A protein surface that mixes oily and charged side chains sets a binder two problems at once: it must shield the nonpolar groups from water without burying charges that have no partner. The site considered here, on a DUF6894 domain-containing protein from Rhizobiaceae, is such a surface, with phenylalanines and isoleucines lying among glutamates and arginines.

Target sequence: MASFHFKISDGREGETSIEAANAHEAVNEGLNALALFACRRFPPPDNITITVSDEQRRKVATLKFKFEIDYAAGVAV

Starting binder, a helical minibinder of 74 residues: MDWSIELKIALESTKLEKIYKESGSVTKKEYSKFKMEFSELFGKVEASEMSEEDKKELRSMLDSMEKLLEKMVQ

In silico complex, binder last:
């Protein structure tokens, strides 16, 4: 098990860490957390970024979520 | 850090769901670790500066996670 650092940004910031067996598992945990985070609020934030780093603060992955609503012409919103 | 608590809860939730899906049970050591972490997260939620609506949502998530954990000790 190794510690991985997760940093989230969507106009506000947060950082935490978890233990995972390897970088692949850490990325999968981050992807699942990103999905859960995006679904907590309606509508979701336009952009969410989670940066995953190893214990040496070397970047493992950047996970990005982008949300858009393109309303049809003439729809009252 | 406003999002740190929410991010930690999300990450712990996904770990718990994976254990449930893959094995359906936790060891005594895993159970104790999750219980301690959930207790700490409950405390952090209550001490935080987030709105009461956000606290209510996070409490609900933590409650659901505890219920799932309890299913896995049997």
């Amino acid at each position: 098990m190794a510690s991985f650092h997760f940093k989230i940004s969507d106009g506000r910031e947060g950082e935490t860490s978890i233990e995972a067996a390897n970088a692949h598992e850490a990325v999968n945990e981050g992807l699942n957390a990103l999905a859960l985070f995006a679904c907590r609020r309606f509508p979701p934030p336009d952009n969410i970024t989670i940066t995953v780093s190893d214990e040496q603060r070397r970047k493992v992955a950047t996970l990005k979520f982008k949300f858009e609503i393109d309303y049809a012409a003439g729809v009252a919103v | 850090m406003d999002w740190s608590i929410e991010l930690k809860i999300a990450l712990e939730s996904t770990k718990l769901e994976k254990i449930y899906k893959e094995s359906g049970s936790v060891t005594k050591k895993e159970y104790s670790k999750f219980k301690m972490e959930f207790s700490e997260l409950f405390g952090k939620v209550e001490a935080s500066e987030m709105s009461e609506e956000d606290k209510k949502e996070l409490r609900s998530m933590l409650d659901s996670m505890e219920k799932l954990l309890e299913k896995m000790v049997q």

All structures and effects on binding below are computed from a model's assessment of the interface, not measured. Each round alters the best design so far, called the parent sequence.

Round 1 swaps K to A at position 8 and L to E at position 11, in the binder's first helix. The starting design has no reliable placement on the target, so the old contacts are unknown. The pair is expected to weaken the complex and is dropped. The variant cannot be placed either, leaving the loss unexplained.

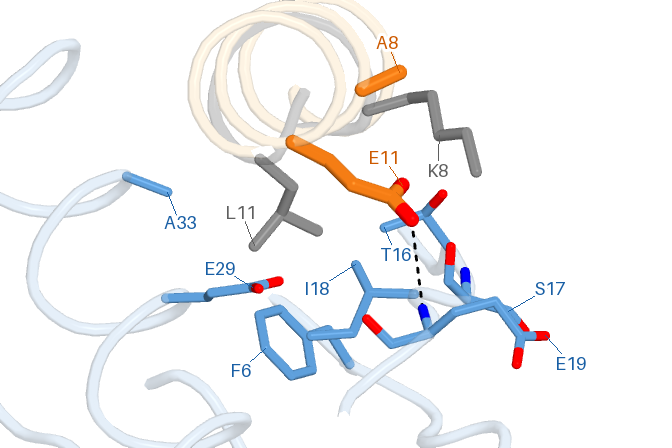
The swaps at positions 8 and 11 near target F6, T16 and I18, with old side chains gray, new ones orange and target residues blue. The close-ups each come from a single predicted structure, whose polar contacts are dashed; the discussion ignores those that don't recur across predictions.

Round 2 swaps M to F at position 61, in the third helix, again with no known contacts. Predicted binding is about level with the parent sequence, so M61 stays. The aromatic ring brings no dependable binding position.

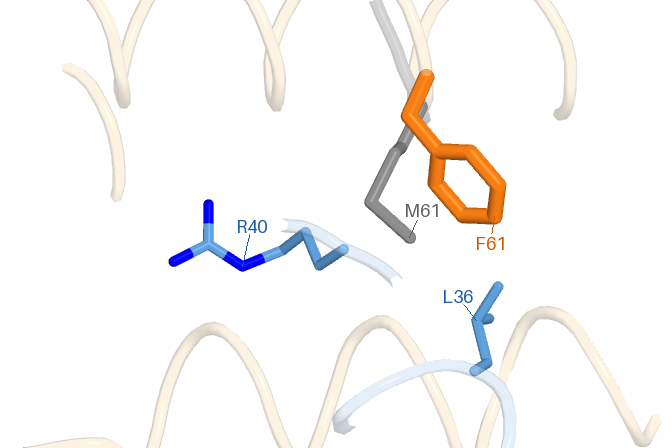
M to F at position 61, with target L36 and R40.

Round 3 swaps D to Y at position 2 and E to L at position 12, both in the first helix of the still unplaced binder. Benchmarked against the parent sequence, the variant ranks higher for predicted binding, and both swaps carry forward. A defined complex emerges, with binder Y2 against target R12 and binder L12 lacking a steady partner. Shedding two negative charges may suit this glutamate-rich site, but neither swap can be credited alone.

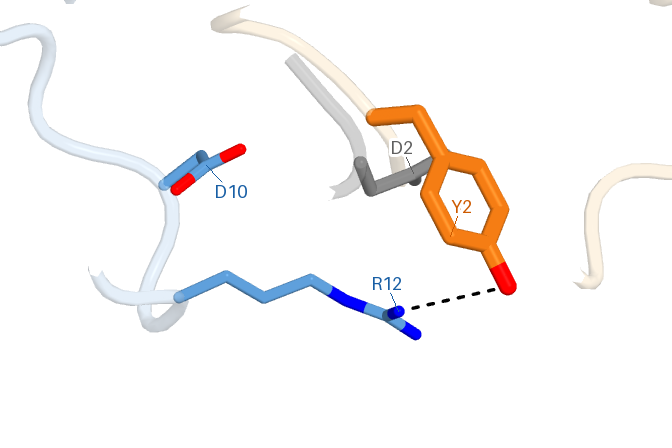
D to Y at position 2, with target D10 and R12.

Round 4 swaps W to Y at position 3, where tryptophan touches target I8, S9, D10, F37 and P45 and has a backbone hydrogen bond with D10. The prediction is a probable improvement, and the swap is kept. Tyrosine retains target I8 and F37, hydrogen bonds to D10 and reaches R12, E13 and G14, while binder S4 bonds to the backbone of target E15. Although salt bridges are lost elsewhere, the smaller ring may seat the helix better along the target strand.

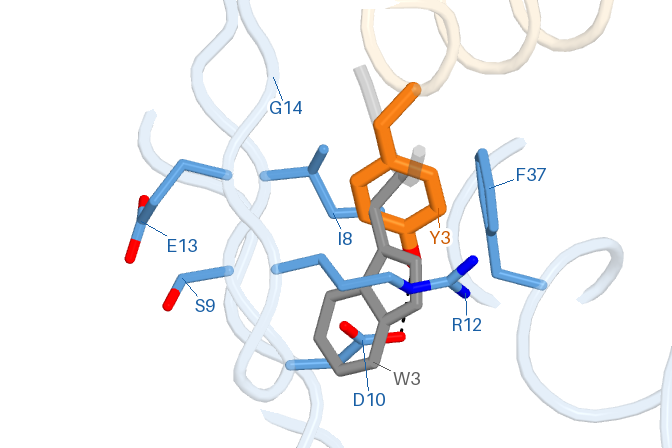
W to Y at position 3, with target I8, D10, R12 and F37.

Round 5 swaps L to N at position 11, where leucine nestles among target F6, I18, E29 and A33. With asparagine in place, modelled binding is far weaker, so L11 stays. The binder loses its defined placement, probably because a polar amide suits this largely oily patch poorly.

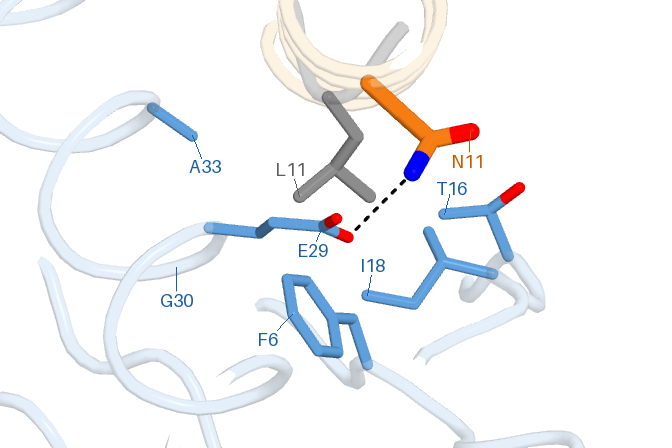
L to N at position 11, with target F6, I18, E29 and A33.

Round 6 swaps Y to H at position 3, where tyrosine spans target I8, D10, R12 through G14, and F37. This lowers predicted affinity and is discarded. Histidine keeps the bond to target D10 but loses E13 and G14, suggesting that the ring's reach matters along with its hydrogen bonding.

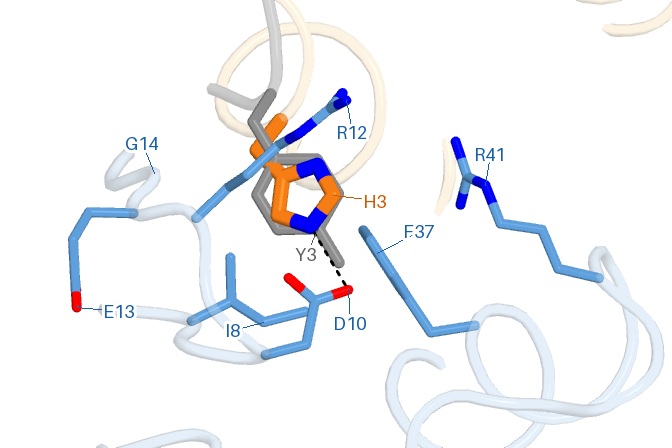
Y to H at position 3, with target D10, E13, G14 and F37.

Round 7 swaps L to R at position 11, the leucine facing target F6, I18, E29 and A33. The swap is expected to weaken the complex greatly and is dropped. No reliable arrangement remains. Even with target E29 nearby, a long, charged side chain seems a poor substitute for nonpolar packing.

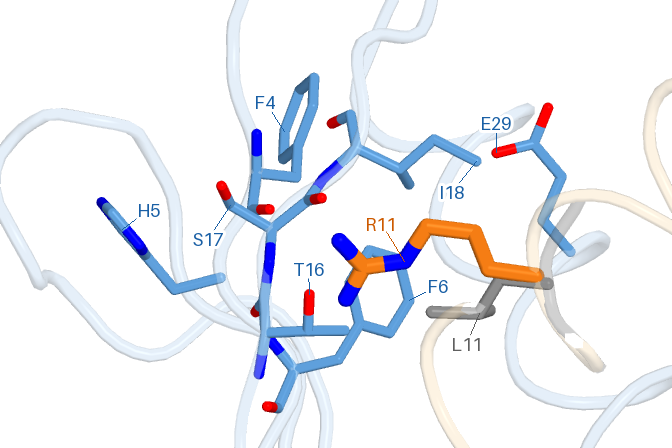
L to R at position 11, overlaid on the parent's pose, with target F6, I18 and E29.

Round 8 swaps K to E at position 33, a second-helix residue that only grazes target E19. Predicted binding falls below the parent sequence, which stands. The glutamate finds no steady partner, and binder K15 loses its salt bridges to target E25 and E29. Extra negative charge may unsettle the approach to this acidic region.

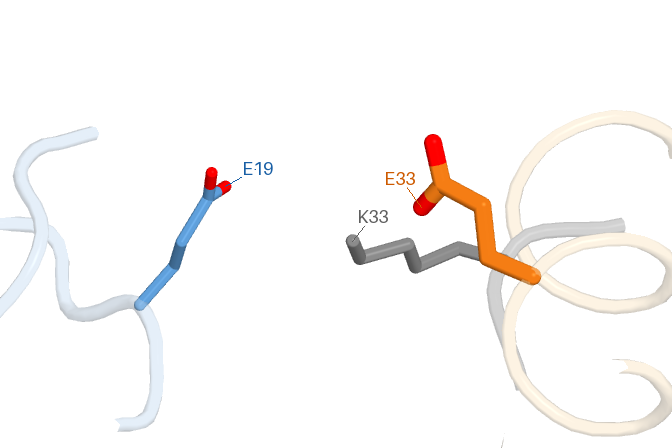
K to E at position 33, with target E19.

Round 9 swaps K to L at position 8, where lysine lies against target T16 and hydrogen bonds to the backbone of S17. Compared with the parent sequence, the variant ranks far lower for predicted binding and is set aside. Its placement is uncertain, plausibly because a leucine side chain cannot supply that bond.

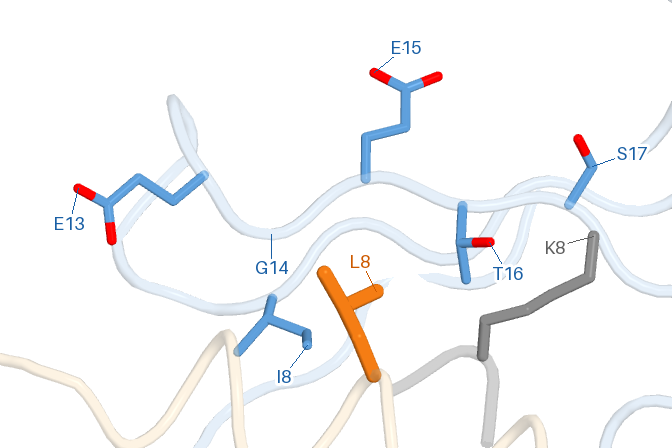
K to L at position 8, with target T16 and S17.

Round 10 swaps K to F at position 15. This first-helix lysine touches target I18, bonds to the backbone of E19 and forms salt bridges with E25 and E29. The computed verdict is a probable impairment, so K15 stays. Phenylalanine merely rests on target E29, and a new bridge from binder K18 to target E25 apparently cannot repay the lost polar contacts.

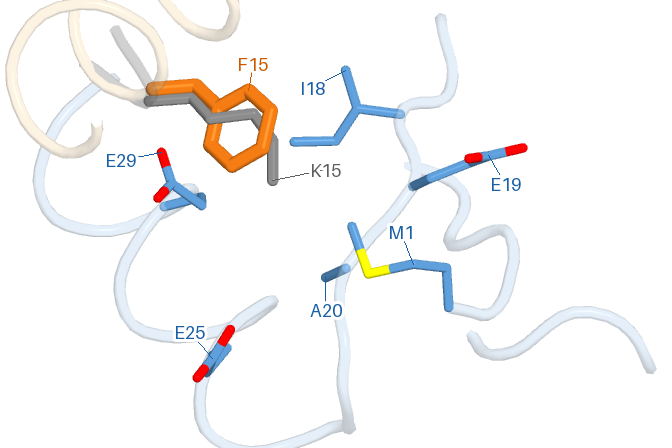
K to F at position 15, with target I18, E19, E25 and E29.

Round 11 swaps K to D at position 8, the partner of target T16 and S17, and E to S at position 49, a loop residue without lasting target contact. With both in place, modelled binding is far weaker, and neither is kept. The complex becomes ill defined. Losing the lysine is the likelier cause, given round 9, though the swaps are not separated.

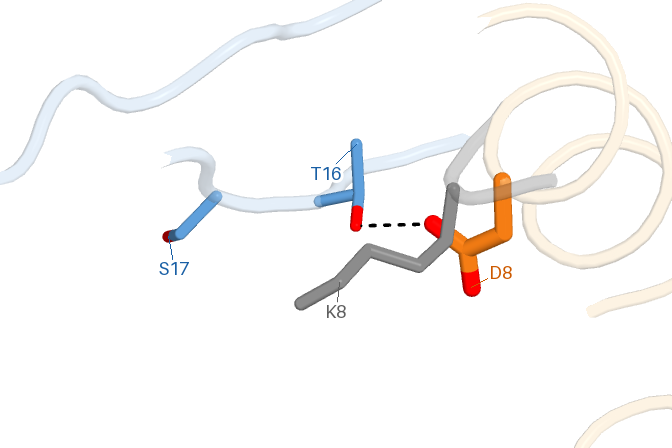
K to D at position 8, with target T16 and S17.

Round 12 swaps E to L at position 57, where the third helix forms a salt bridge with target R40. This reduces predicted affinity, so E57 stays. Leucine only brushes the arginine, and the missing charge pair is the likely cost.

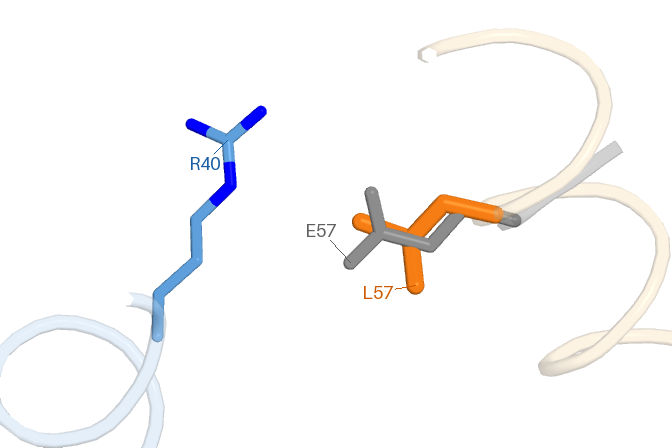
E to L at position 57, with target R40.

Round 13 swaps L to F at position 7, where the first helix meets target F6, I8, E15, T16 and F37. The swap is expected to weaken the complex sharply and is dropped. The ring reaches target A33, L34 and I50, but binder Y3 loses its bond to target D10 and its contacts with R12 and E13. The added bulk seems to shift the helix, so a local gain costs contacts elsewhere.

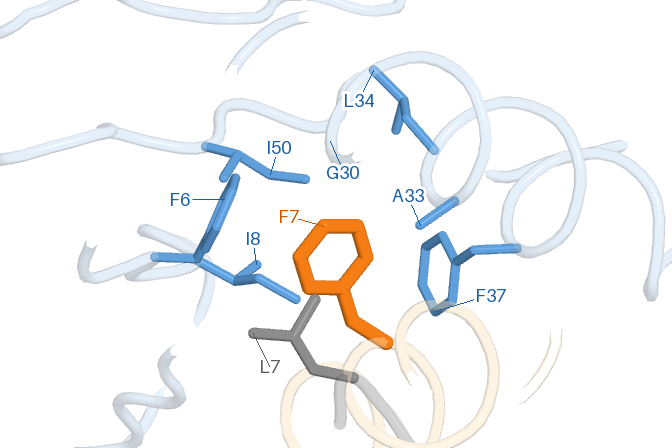
L to F at position 7, with target F6, I8, L34, F37 and I50.

Round 14 swaps T to Q at position 14, a first-helix residue resting on target N32 and L36. The prediction puts it far below the parent sequence, and T14 stays. The variant has no settled position to explain why, though glutamine may be too long for the space.

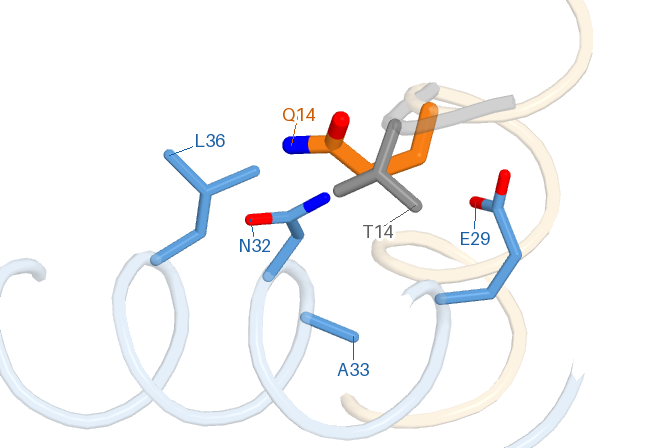
T to Q at position 14, with target N32 and L36.

Round 15 swaps K to H at position 15, the partner of target E25 and E29, and L to Y at position 58, a third-helix residue with no regular contact. Against the parent sequence, the variant ranks lower for predicted binding and is discarded. Binder Y58 hydrogen bonds to target R40 and binder H15 to target E29, but the lysine's salt bridges vanish. As in round 10, losing that positive charge may outweigh the gains.

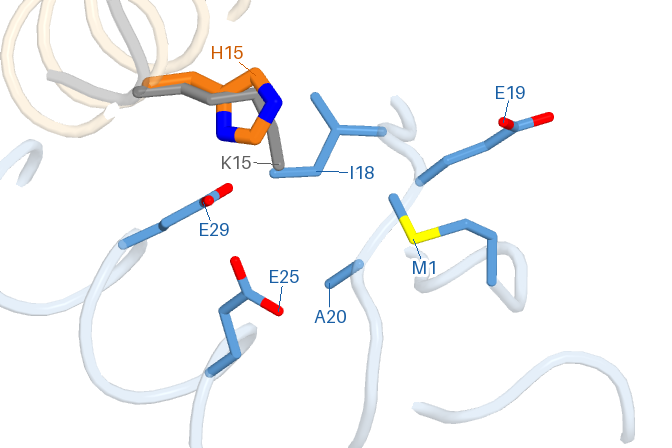
K to H at position 15, with target E19, E25 and E29.

Round 16 swaps L to R at position 7 and L to M at position 11, leucines that together cover target F6, I8, I18 and A33. The model indicates a probable impairment, and a large one, so both leucines stay. No trustworthy placement survives. Burying arginine's charge is a plausible cause, but methionine may contribute.

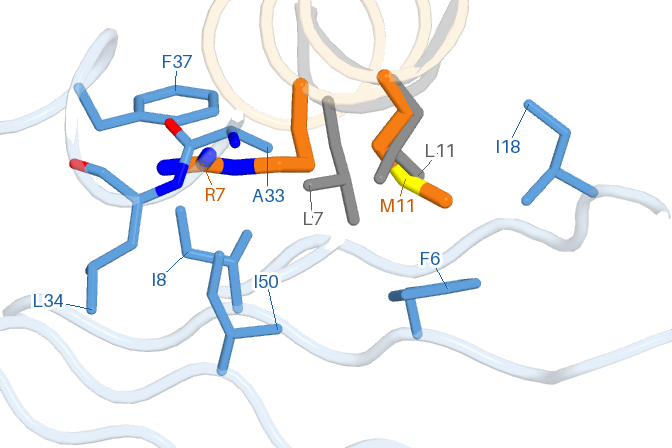
The swaps at positions 7 and 11, overlaid on the parent's pose, with target F6, I8, I18 and F37.

Round 17 swaps A to L at position 10, where the first helix touches target A33 and F37. With leucine in place, modelled binding is far stronger, and the swap is kept. Leucine holds both contacts and adds target L36 and R40. Binder Y2 also gains a hydrogen bond to target R40, and binder E6 a salt bridge to target R41. Some contacts at positions 3 and 7 lapse, but leucine probably fills space that alanine leaves empty.

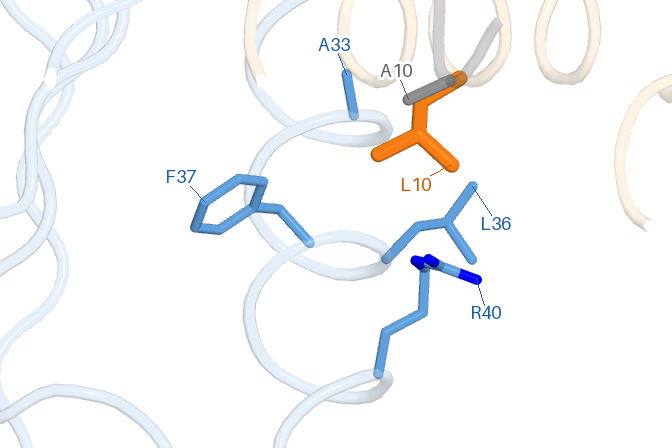
A to L at position 10, with target A33, L36, F37 and R40.

The best design overall carries Y2, Y3, L10 and L12. It has a confidently modelled interface and is predicted to bind far better than the start.

Final sequence: MYYSIELKILLLSTKLEKIYKESGSVTKKEYSKFKMEFSELFGKVEASEMSEEDKKELRSMLDSMEKLLEKMVQ

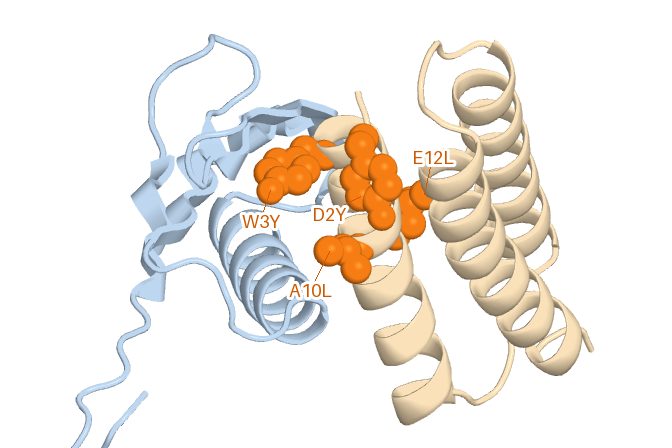
The whole final complex, with the target pale blue, the binder pale orange and side chains that differ from the start as orange spheres.

For this target, the predictions favor an interface carried by the binder's first helix. Leucines at positions 7, 10 and 11 cover the oily center around target F6, A33 and F37, with a compact threonine at 14. Polar contacts secure the edges: tyrosine at 3 bonds to target D10, serine at 4 and lysine at 8 to the target strand's backbone, and lysine at 15 pairs with target E25 and E29. Glutamates at 6 and 57 and tyrosine at 2 suit the basic patch around target R40. The predictions disfavor polar or charged residues at 11, bulkier ones at 7 or 14, histidine or tryptophan at 3, an acid at 33, and removal of the charged side chains at 8, 15 or 57.